# Swaps in an antibody Fv against a Nosematidae thioltransferase

The target was thioltransferase from Nosematidae: MCFKLNLKTKVQKNIMSKLQELINQKTTFILTMDKCSDTVKGLEILNNHKVDYISIKKEENPELVEDIIREYNFKYYPTIFINGEFIGGDKELNLYLNNK

The starting Fv, numbered sequentially along each chain: VH: EVQLLESGGGLVQPGGSLRLSCAASGFELRTYAMSWVRQAPGKGLEWVSSISAYDVGIYYADSVKGRFTISRDNSKNTLYLQMNSLRAEDTAVYYCARAYVRGPPVSHDFDVWGQGTTVTVSS VL: QAVLTQPASLSASPGASASLTCTLRSGYDVDDYFIYWYQQKPGSPPQYLLRYYSDSAKQQGSGVPSRFSGSKDASANAGILLISGLQSEDEADYYCMIDDEDDAVFGGGTKLTVL

Structure prediction before any mutation:
Amino acid sequence: MCFKLNLKTKVQKNIMSKLQELINQKTTFILTMDKCSDTVKGLEILNNHKVDYISIKKEENPELVEDIIREYNFKYYPTIFINGEFIGGDKELNLYLNNK
Amino acid sequence: EVQLLESGGGLVQPGGSLRLSCAASGFELRTYAMSWVRQAPGKGLEWVSSISAYDVGIYYADSVKGRFTISRDNSKNTLYLQMNSLRAEDTAVYYCARAYVRGPPVSHDFDVWGQGTTVTVSS
Amino acid sequence: QAVLTQPASLSASPGASASLTCTLRSGYDVDDYFIYWYQQKPGSPPQYLLRYYSDSAKQQGSGVPSRFSGSKDASANAGILLISGLQSEDEADYYCMIDDEDDAVFGGGTKLTVL
């Protein structure tokens, strides 16, 4: 399970967060981390099940990363949502899709 | 009102078995990660086992692996802990606890606790 | 080699502040973990107080007064629970906890006495 040390980005906004927008639009997305074998596993699982998704890089989206850590206590990559619902990482995704 | 109520504790001899139950009310058990946490007399808290929302993952402390089994019956809204091969060091108050954060990954931000049920393992 | 170490006891006066520490074992970096805090009074189950990862990723338990707060001391590799404006009802046992992957790991607890 890949994770990033020490996320210190400060965000204080009075507008709807990117996370809330993705959830409200019922977006299917995977938050990826560079050089992460578990991210590769998550992508393979999604592709093998023919799930349509958006790939979002954590390195380019510090506000989204912070919002997910705050709301879900989940600091690991990949981070996967299906139709706006929090799934977790590649382990949870595999079990979720195979237990439907 | 959200509540958890444990039952099934008692006195048992070493090597014996016991099944604990935790009845949930005011919420649907299947959508939350649930855990068992124990506390030996005069000692601190020790995590025992967790089951994730939707039964995606099941986890045990090393001290109980192979002897204890966590499960739940969502139709009865009840969590269970089957305890086999009991030892004197398993003597404790056993609490069930609900994690606040929802979703398939297990978490341990226990916002709701039961009152506990006492297990005594003694000859 | 306990993963989390807490002092066994701490005393402080009413109205003062208490700073409770939770030190992670070598090999764990406090900056990588949510530090969870629980309060337990005699004869009662534990109650969730708060969790702290960073100032932007923290959460206060429902109904927990704002005089309870979390922080970290990276140089000591420790999580900190600060209780300001101590009241007699704050006398209790306090446990820290981390998620070590899918496992929960508790500290040994600190007994806080308010004299």

All structures and outcomes here came from computational predictions of the interface, and none was measured.

## 1. Heavy-chain V56R+P105F

Next to the parent sequence, the heavy-chain V56R+P105F variant was predicted to bind far worse. V56 in CDR-H2 had rested against target E92 and L95, and P105 in CDR-H3 against target F74, F86, I87, G88 and E92. The variant could not be placed reliably. Either larger side chain may have fitted poorly, and neither was kept.

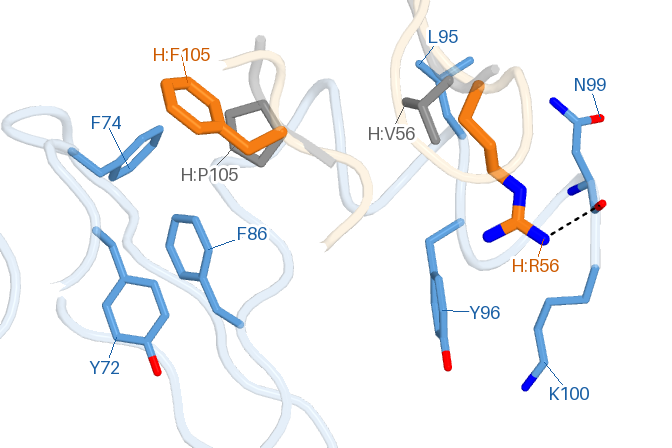
Heavy-chain V56R+P105F near target F74, F86, L95 and Y96, with old side chains gray, new ones orange and target residues blue. Here and below, any dashes link polar atoms that lie close in one sampled model; the text counts only contacts that most of the models share.

## 2. Heavy-chain V56A + light-chain Y33P

Following heavy-chain V56A + light-chain Y33P, the Fv was expected to bind less tightly, and both swaps were dropped. No dependable pose emerged. Alanine would offer less surface to target E92 and L95, and although Y33 had only grazed target K75, proline might have distorted CDR-L1.

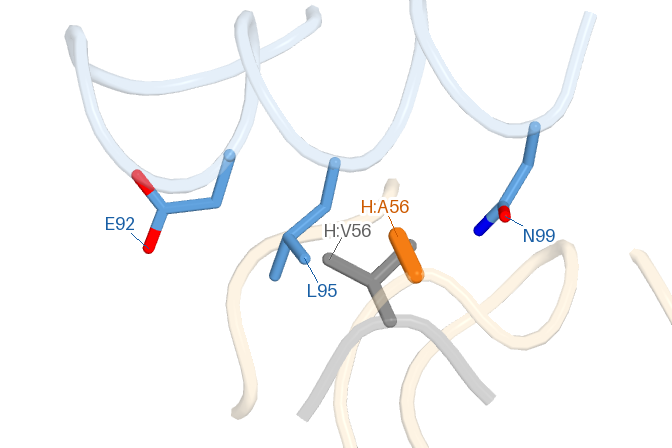
Heavy-chain V56A beside target E92, L95 and N99.

## 3. Heavy-chain P105S

Heavy-chain P105S was made alone, and the computed outcome was a steep decline in binding. The complex was too uncertain to read, but a small polar serine probably covered target F74, F86 and I87 poorly and left the loop more flexible. Proline stayed.

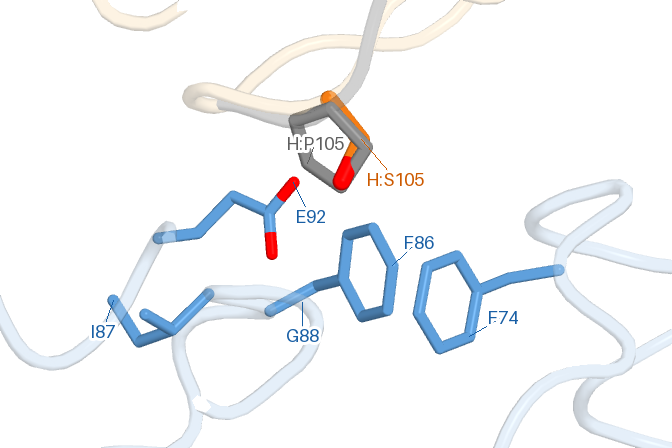
Heavy-chain P105S with target F74, F86, I87, G88 and E92.

## 4. Heavy-chain G103P + light-chain R51H

The heavy-chain G103P + light-chain R51H variant was predicted to lose much of its affinity and was discarded. G103 in CDR-H3 had only brushed target F86, whereas framework R51 had hydrogen-bonded to target N73 and the backbone of target R70. Without a trustworthy pose, the shorter reach of histidine and the rigidity of proline both remained possible causes.

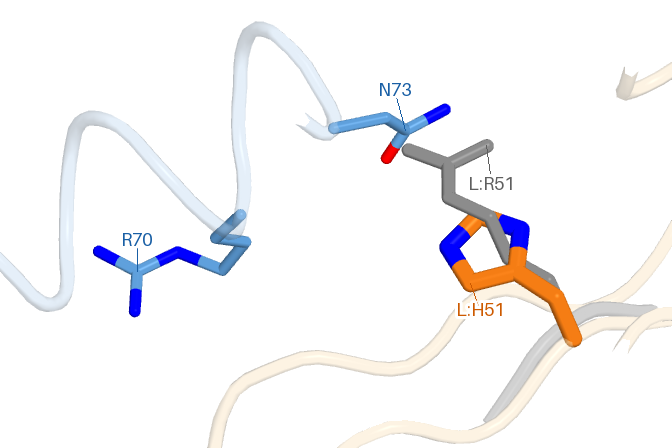
Light-chain R51H near target R70 and N73.

## 5. Heavy-chain V101T+P104I

Heavy-chain V101T+P104I made predicted binding much stronger, and this CDR-H3 variant became the parent sequence. V101 had touched target Y72 and N73, while threonine kept only Y72. I104 retained proline's packing against target I87 and E92, reached target Y96, and formed a main-chain hydrogen bond with target F86.

Unlike proline, isoleucine has a backbone NH, which may have helped the loop pair with the target strand, though neither swap was tested alone. Elsewhere, light-chain R51 gained a hydrogen bond to the backbone of target E71, and heavy-chain Y59 lost its bond to target K91.

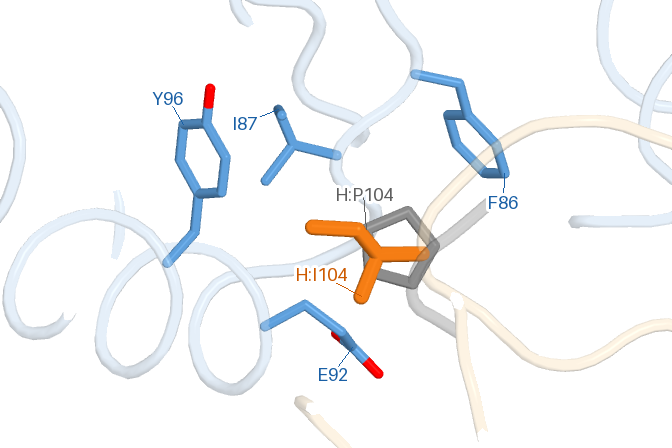
Heavy-chain P104I with target F86, I87, E92 and Y96.

## 6. Light-chain F34L

Compared with the parent sequence, the light-chain F34L variant bound far worse in the prediction and was dropped. F34 in CDR-L1 had lain across target I69, R70 and N73, where a helix gives way to a loop. Leucine touched only N73, suggesting that it could not replace the broad ring. Hydrogen bonds from light-chain R51 to target E71 and from light-chain D99 to target N73 also disappeared.

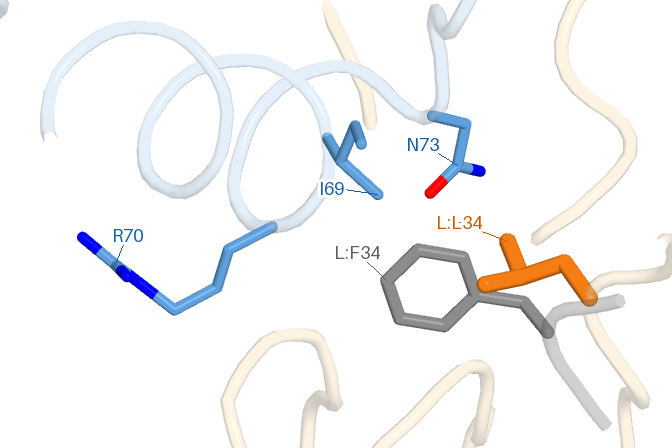
Light-chain F34L beside target I69, R70 and N73.

## 7. Light-chain R51Y+D99Q

After light-chain R51Y+D99Q, the Fv was expected to bind much less tightly, so the parent sequence stood. R51 had hydrogen-bonded to the backbone of target R70 and E71, and D99 in CDR-L3 to target N73. The variant's placement was uncertain. Arginine suits the exposed carbonyls at a helix end, a role tyrosine probably filled poorly, but D99Q may also have contributed.

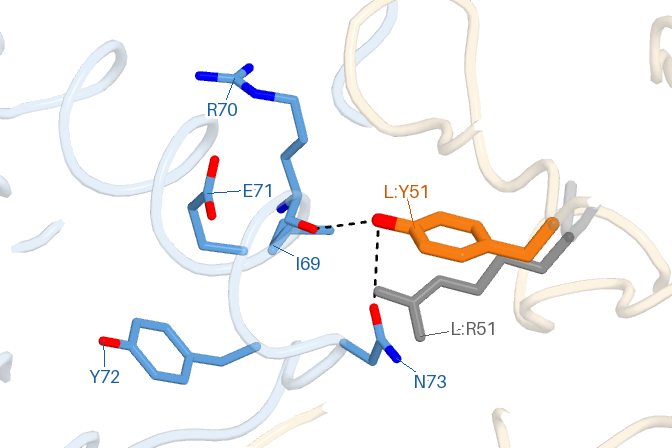
Light-chain R51Y alongside target I69 through N73.

## 8. Light-chain F34W+A57S

The light chain received F34W+A57S, and the modelled result was a large decline in binding. Neither swap was retained, and there was no reliable structure to inspect. Tryptophan may have crowded target I69, R70 and N73, or serine may have disturbed the packing of CDR-L2 A57 against target R70.

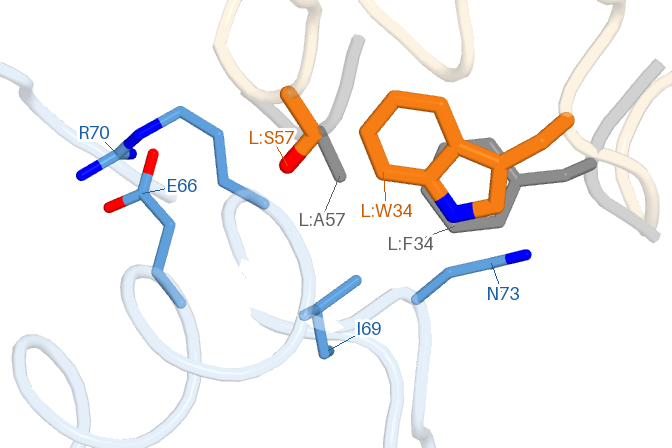
Light-chain F34W+A57S with target E66, I69, R70 and N73.

## 9. Light-chain F34V

The light-chain F34V variant was predicted to lose a great deal of affinity and was set aside. Like leucine, valine held on to target N73 but lost I69 and R70. Hydrophobic character without the ring's reach seemed insufficient.

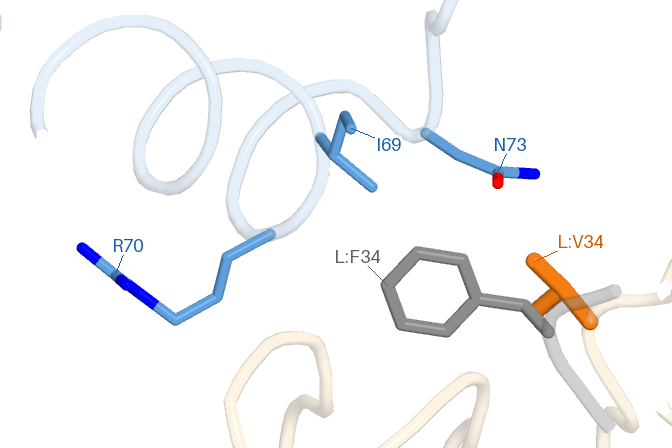
Light-chain F34V near target I69, R70 and N73.

## 10. Heavy-chain P105W

Heavy-chain P105W made computed binding stronger and was carried forward. Tryptophan kept the packing against target F74, F86 and E92, exchanged G88 for N73, and added a main-chain hydrogen bond with target I87. The indole plausibly suited this aromatic patch, and the earlier serine result suggested that removing proline was not enough.

Heavy-chain S107 also gained a hydrogen bond to target N73 as light-chain D99 lost its own, and light-chain D102 formed a salt bridge with target K91.

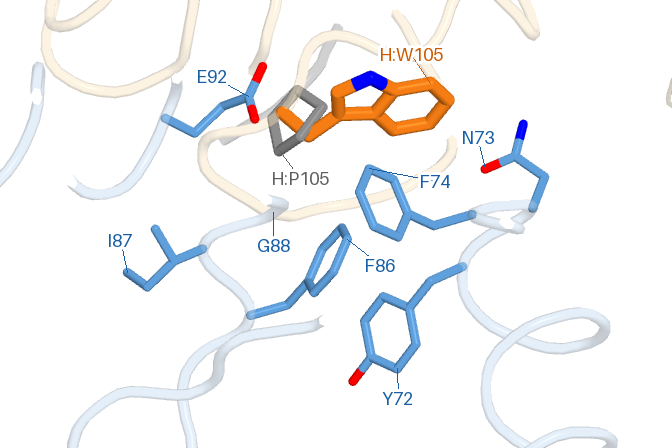
Heavy-chain P105W among target N73, F74, F86, I87 and E92.

## 11. Heavy-chain V56Q+G103L

Beside the parent sequence, the heavy-chain V56Q+G103L variant was modelled as a far worse binder and was not kept. V56 had packed against target L95 and Y96, with a backbone hydrogen bond to target N99, while G103 had scarcely met target F86. No convincing pose was found. Polar glutamine may have suited that helix face poorly, or leucine may have strained CDR-H3.

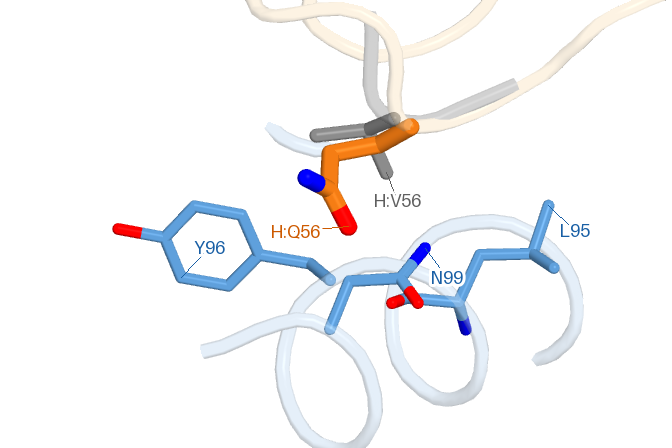
Heavy-chain V56Q, laid onto the parent's pose, near target L95, Y96 and N99.

## 12. Heavy-chain W105P + light-chain A57S

Following heavy-chain W105P + light-chain A57S, the Fv was predicted to bind much less tightly, and the parent sequence stayed. Proline regained target G88 but gave up target N73 and the main-chain bond with target I87. Serine only skimmed target R70, where alanine had packed. The decline agreed with the earlier benefit of tryptophan, although serine may have added to it.

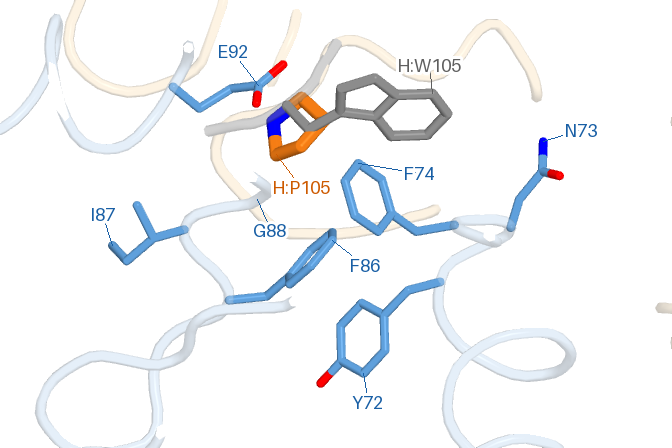
Heavy-chain W105P with target N73, F74, F86, I87 and G88.

## 13. Heavy-chain I58T + light-chain S54T

Heavy-chain I58T + light-chain S54T was introduced, and the predicted outcome was better binding, so both swaps joined the parent sequence. Position 58 in CDR-H2 had no stable target contact before or after, and position 54 in CDR-L2 went from grazing target L7 to having none. Heavy-chain I104 gained a main-chain hydrogen bond with target I87, perhaps indirectly, but the threonines' own contacts did not explain the gain.

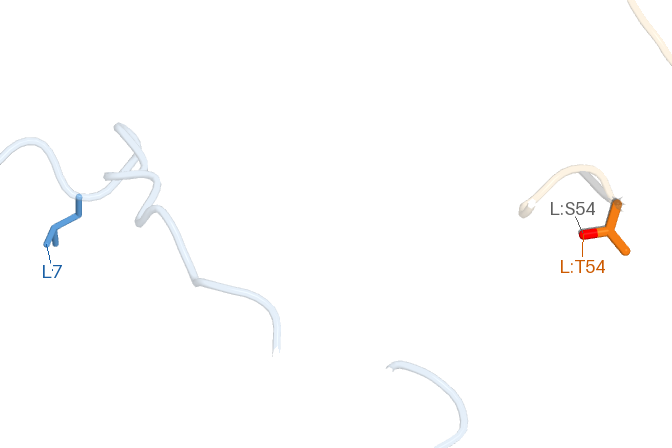
Light-chain S54T and target L7.

## 14. Heavy-chain T101E

The heavy-chain T101E variant was expected to lose affinity sharply and was discarded. Threonine had sat against target Y72, and the variant could not be positioned with confidence. A longer, charged side chain may have been costly to bury there, or been repelled by target E71.

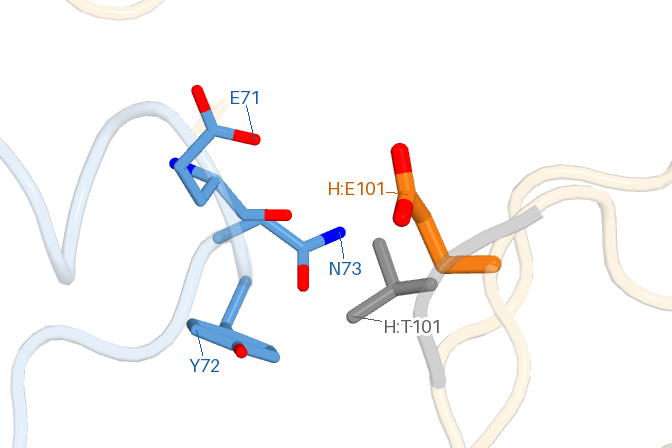
Heavy-chain T101E beside target E71, Y72 and N73.

## 15. Heavy-chain S107L + light-chain D102T

Heavy-chain S107L + light-chain D102T made modelled binding much weaker, and neither was kept. In CDR-H3, leucine replaced serine's hydrogen bond to target N73 with packing against Y72 and N73. In CDR-L3, threonine removed a like-charge approach to target E92 but also the salt bridge with target K91. Heavy-chain I104 lost its bond to target I87 as well, so several polar losses could have contributed.

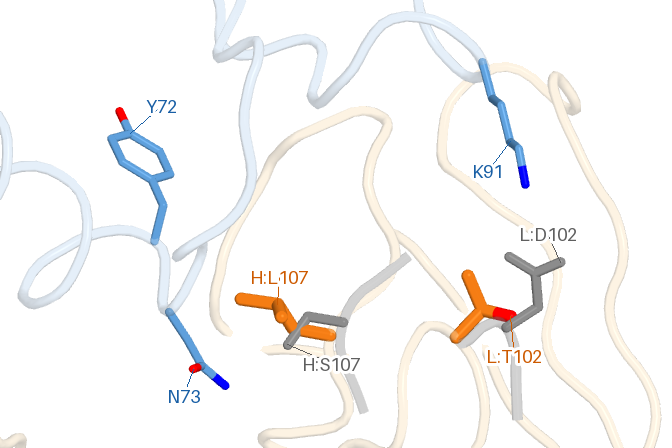
Heavy-chain S107L + light-chain D102T with target Y72, N73 and K91.

## 16. Light-chain F34N

Next to the parent sequence, the light-chain F34N variant was predicted to bind worse, and phenylalanine stayed. Asparagine traded packing against target I69 and N73 for a hydrogen bond to the N73 backbone. Heavy-chain D109 and light-chain R51 also gained hydrogen bonds to the target, but these apparently did not make up for the ring.

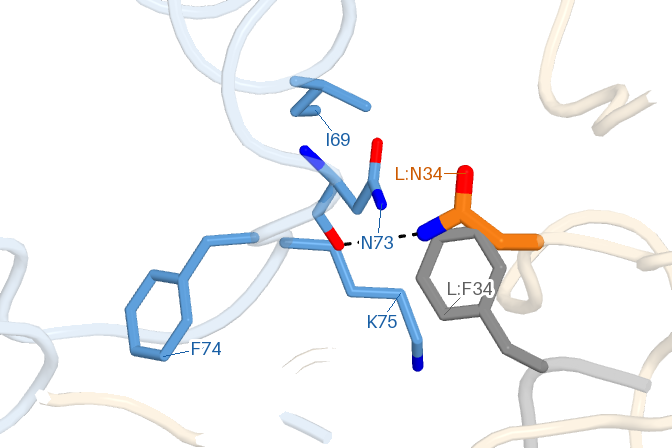
Light-chain F34N near target I69, N73, F74 and K75.

## 17. Heavy-chain I104F

With heavy-chain I104F, the Fv was expected to bind far less tightly, and the swap was dropped. Phenylalanine still touched target I87 and Y96 but lost target E92 and the main-chain bonds with F86 and I87. The bulkier ring probably pushed the loop away from the strand.

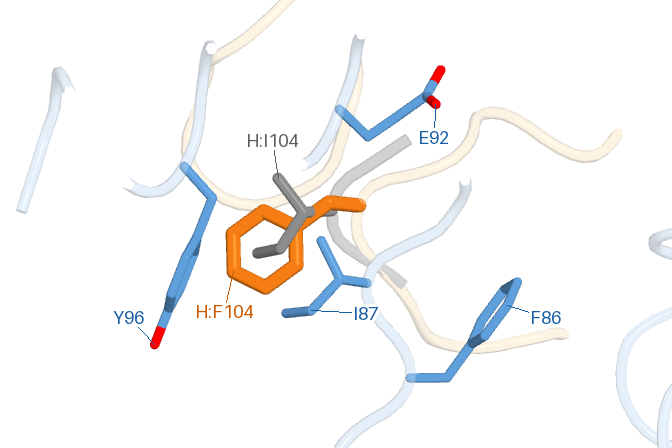
Heavy-chain I104F among target F86, I87, E92 and Y96.

## The final design and what the target favored

The best design came from variant 13 and was predicted to bind far better than the starting Fv. It carried heavy-chain I58T+V101T+P104I+P105W and light-chain S54T.

Its sequence was: VH: EVQLLESGGGLVQPGGSLRLSCAASGFELRTYAMSWVRQAPGKGLEWVSSISAYDVGTYYADSVKGRFTISRDNSKNTLYLQMNSLRAEDTAVYYCARAYTRGIWVSHDFDVWGQGTTVTVSS VL: QAVLTQPASLSASPGASASLTCTLRSGYDVDDYFIYWYQQKPGSPPQYLLRYYTDSAKQQGSGVPSRFSGSKDASANAGILLISGLQSEDEADYYCMIDDEDDAVFGGGTKLTVL

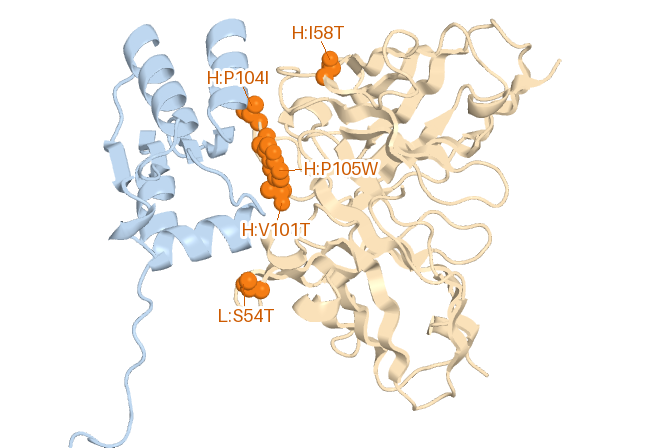
The final complex, with the target pale blue, the Fv pale orange and side chains that differ from the start as orange spheres.

The predictions favored a CDR-H3 whose backbone paired with target F86 and I87, with a branched aliphatic isoleucine at heavy-chain 104 and a broad tryptophan at 105 against target F74 and F86. Around these, the preferred heavy chain had compact T101 on target Y72, nonpolar V56 on target L95 and Y96, and small, polar S107 bonded to target N73. In the light chain, the predictions favored the F34 ring over target I69 and N73, the long donor R51 at the helix end, and acidic D102 facing target K91.

They argued against leucine, valine or asparagine at light-chain 34, and against glutamate at heavy-chain 101, phenylalanine at 104 or serine at 105. Keeping heavy-chain V56, G103 and S107 and light-chain R51, A57 and D102 also looked prudent, though less certainly, because those residues were only ever swapped alongside another.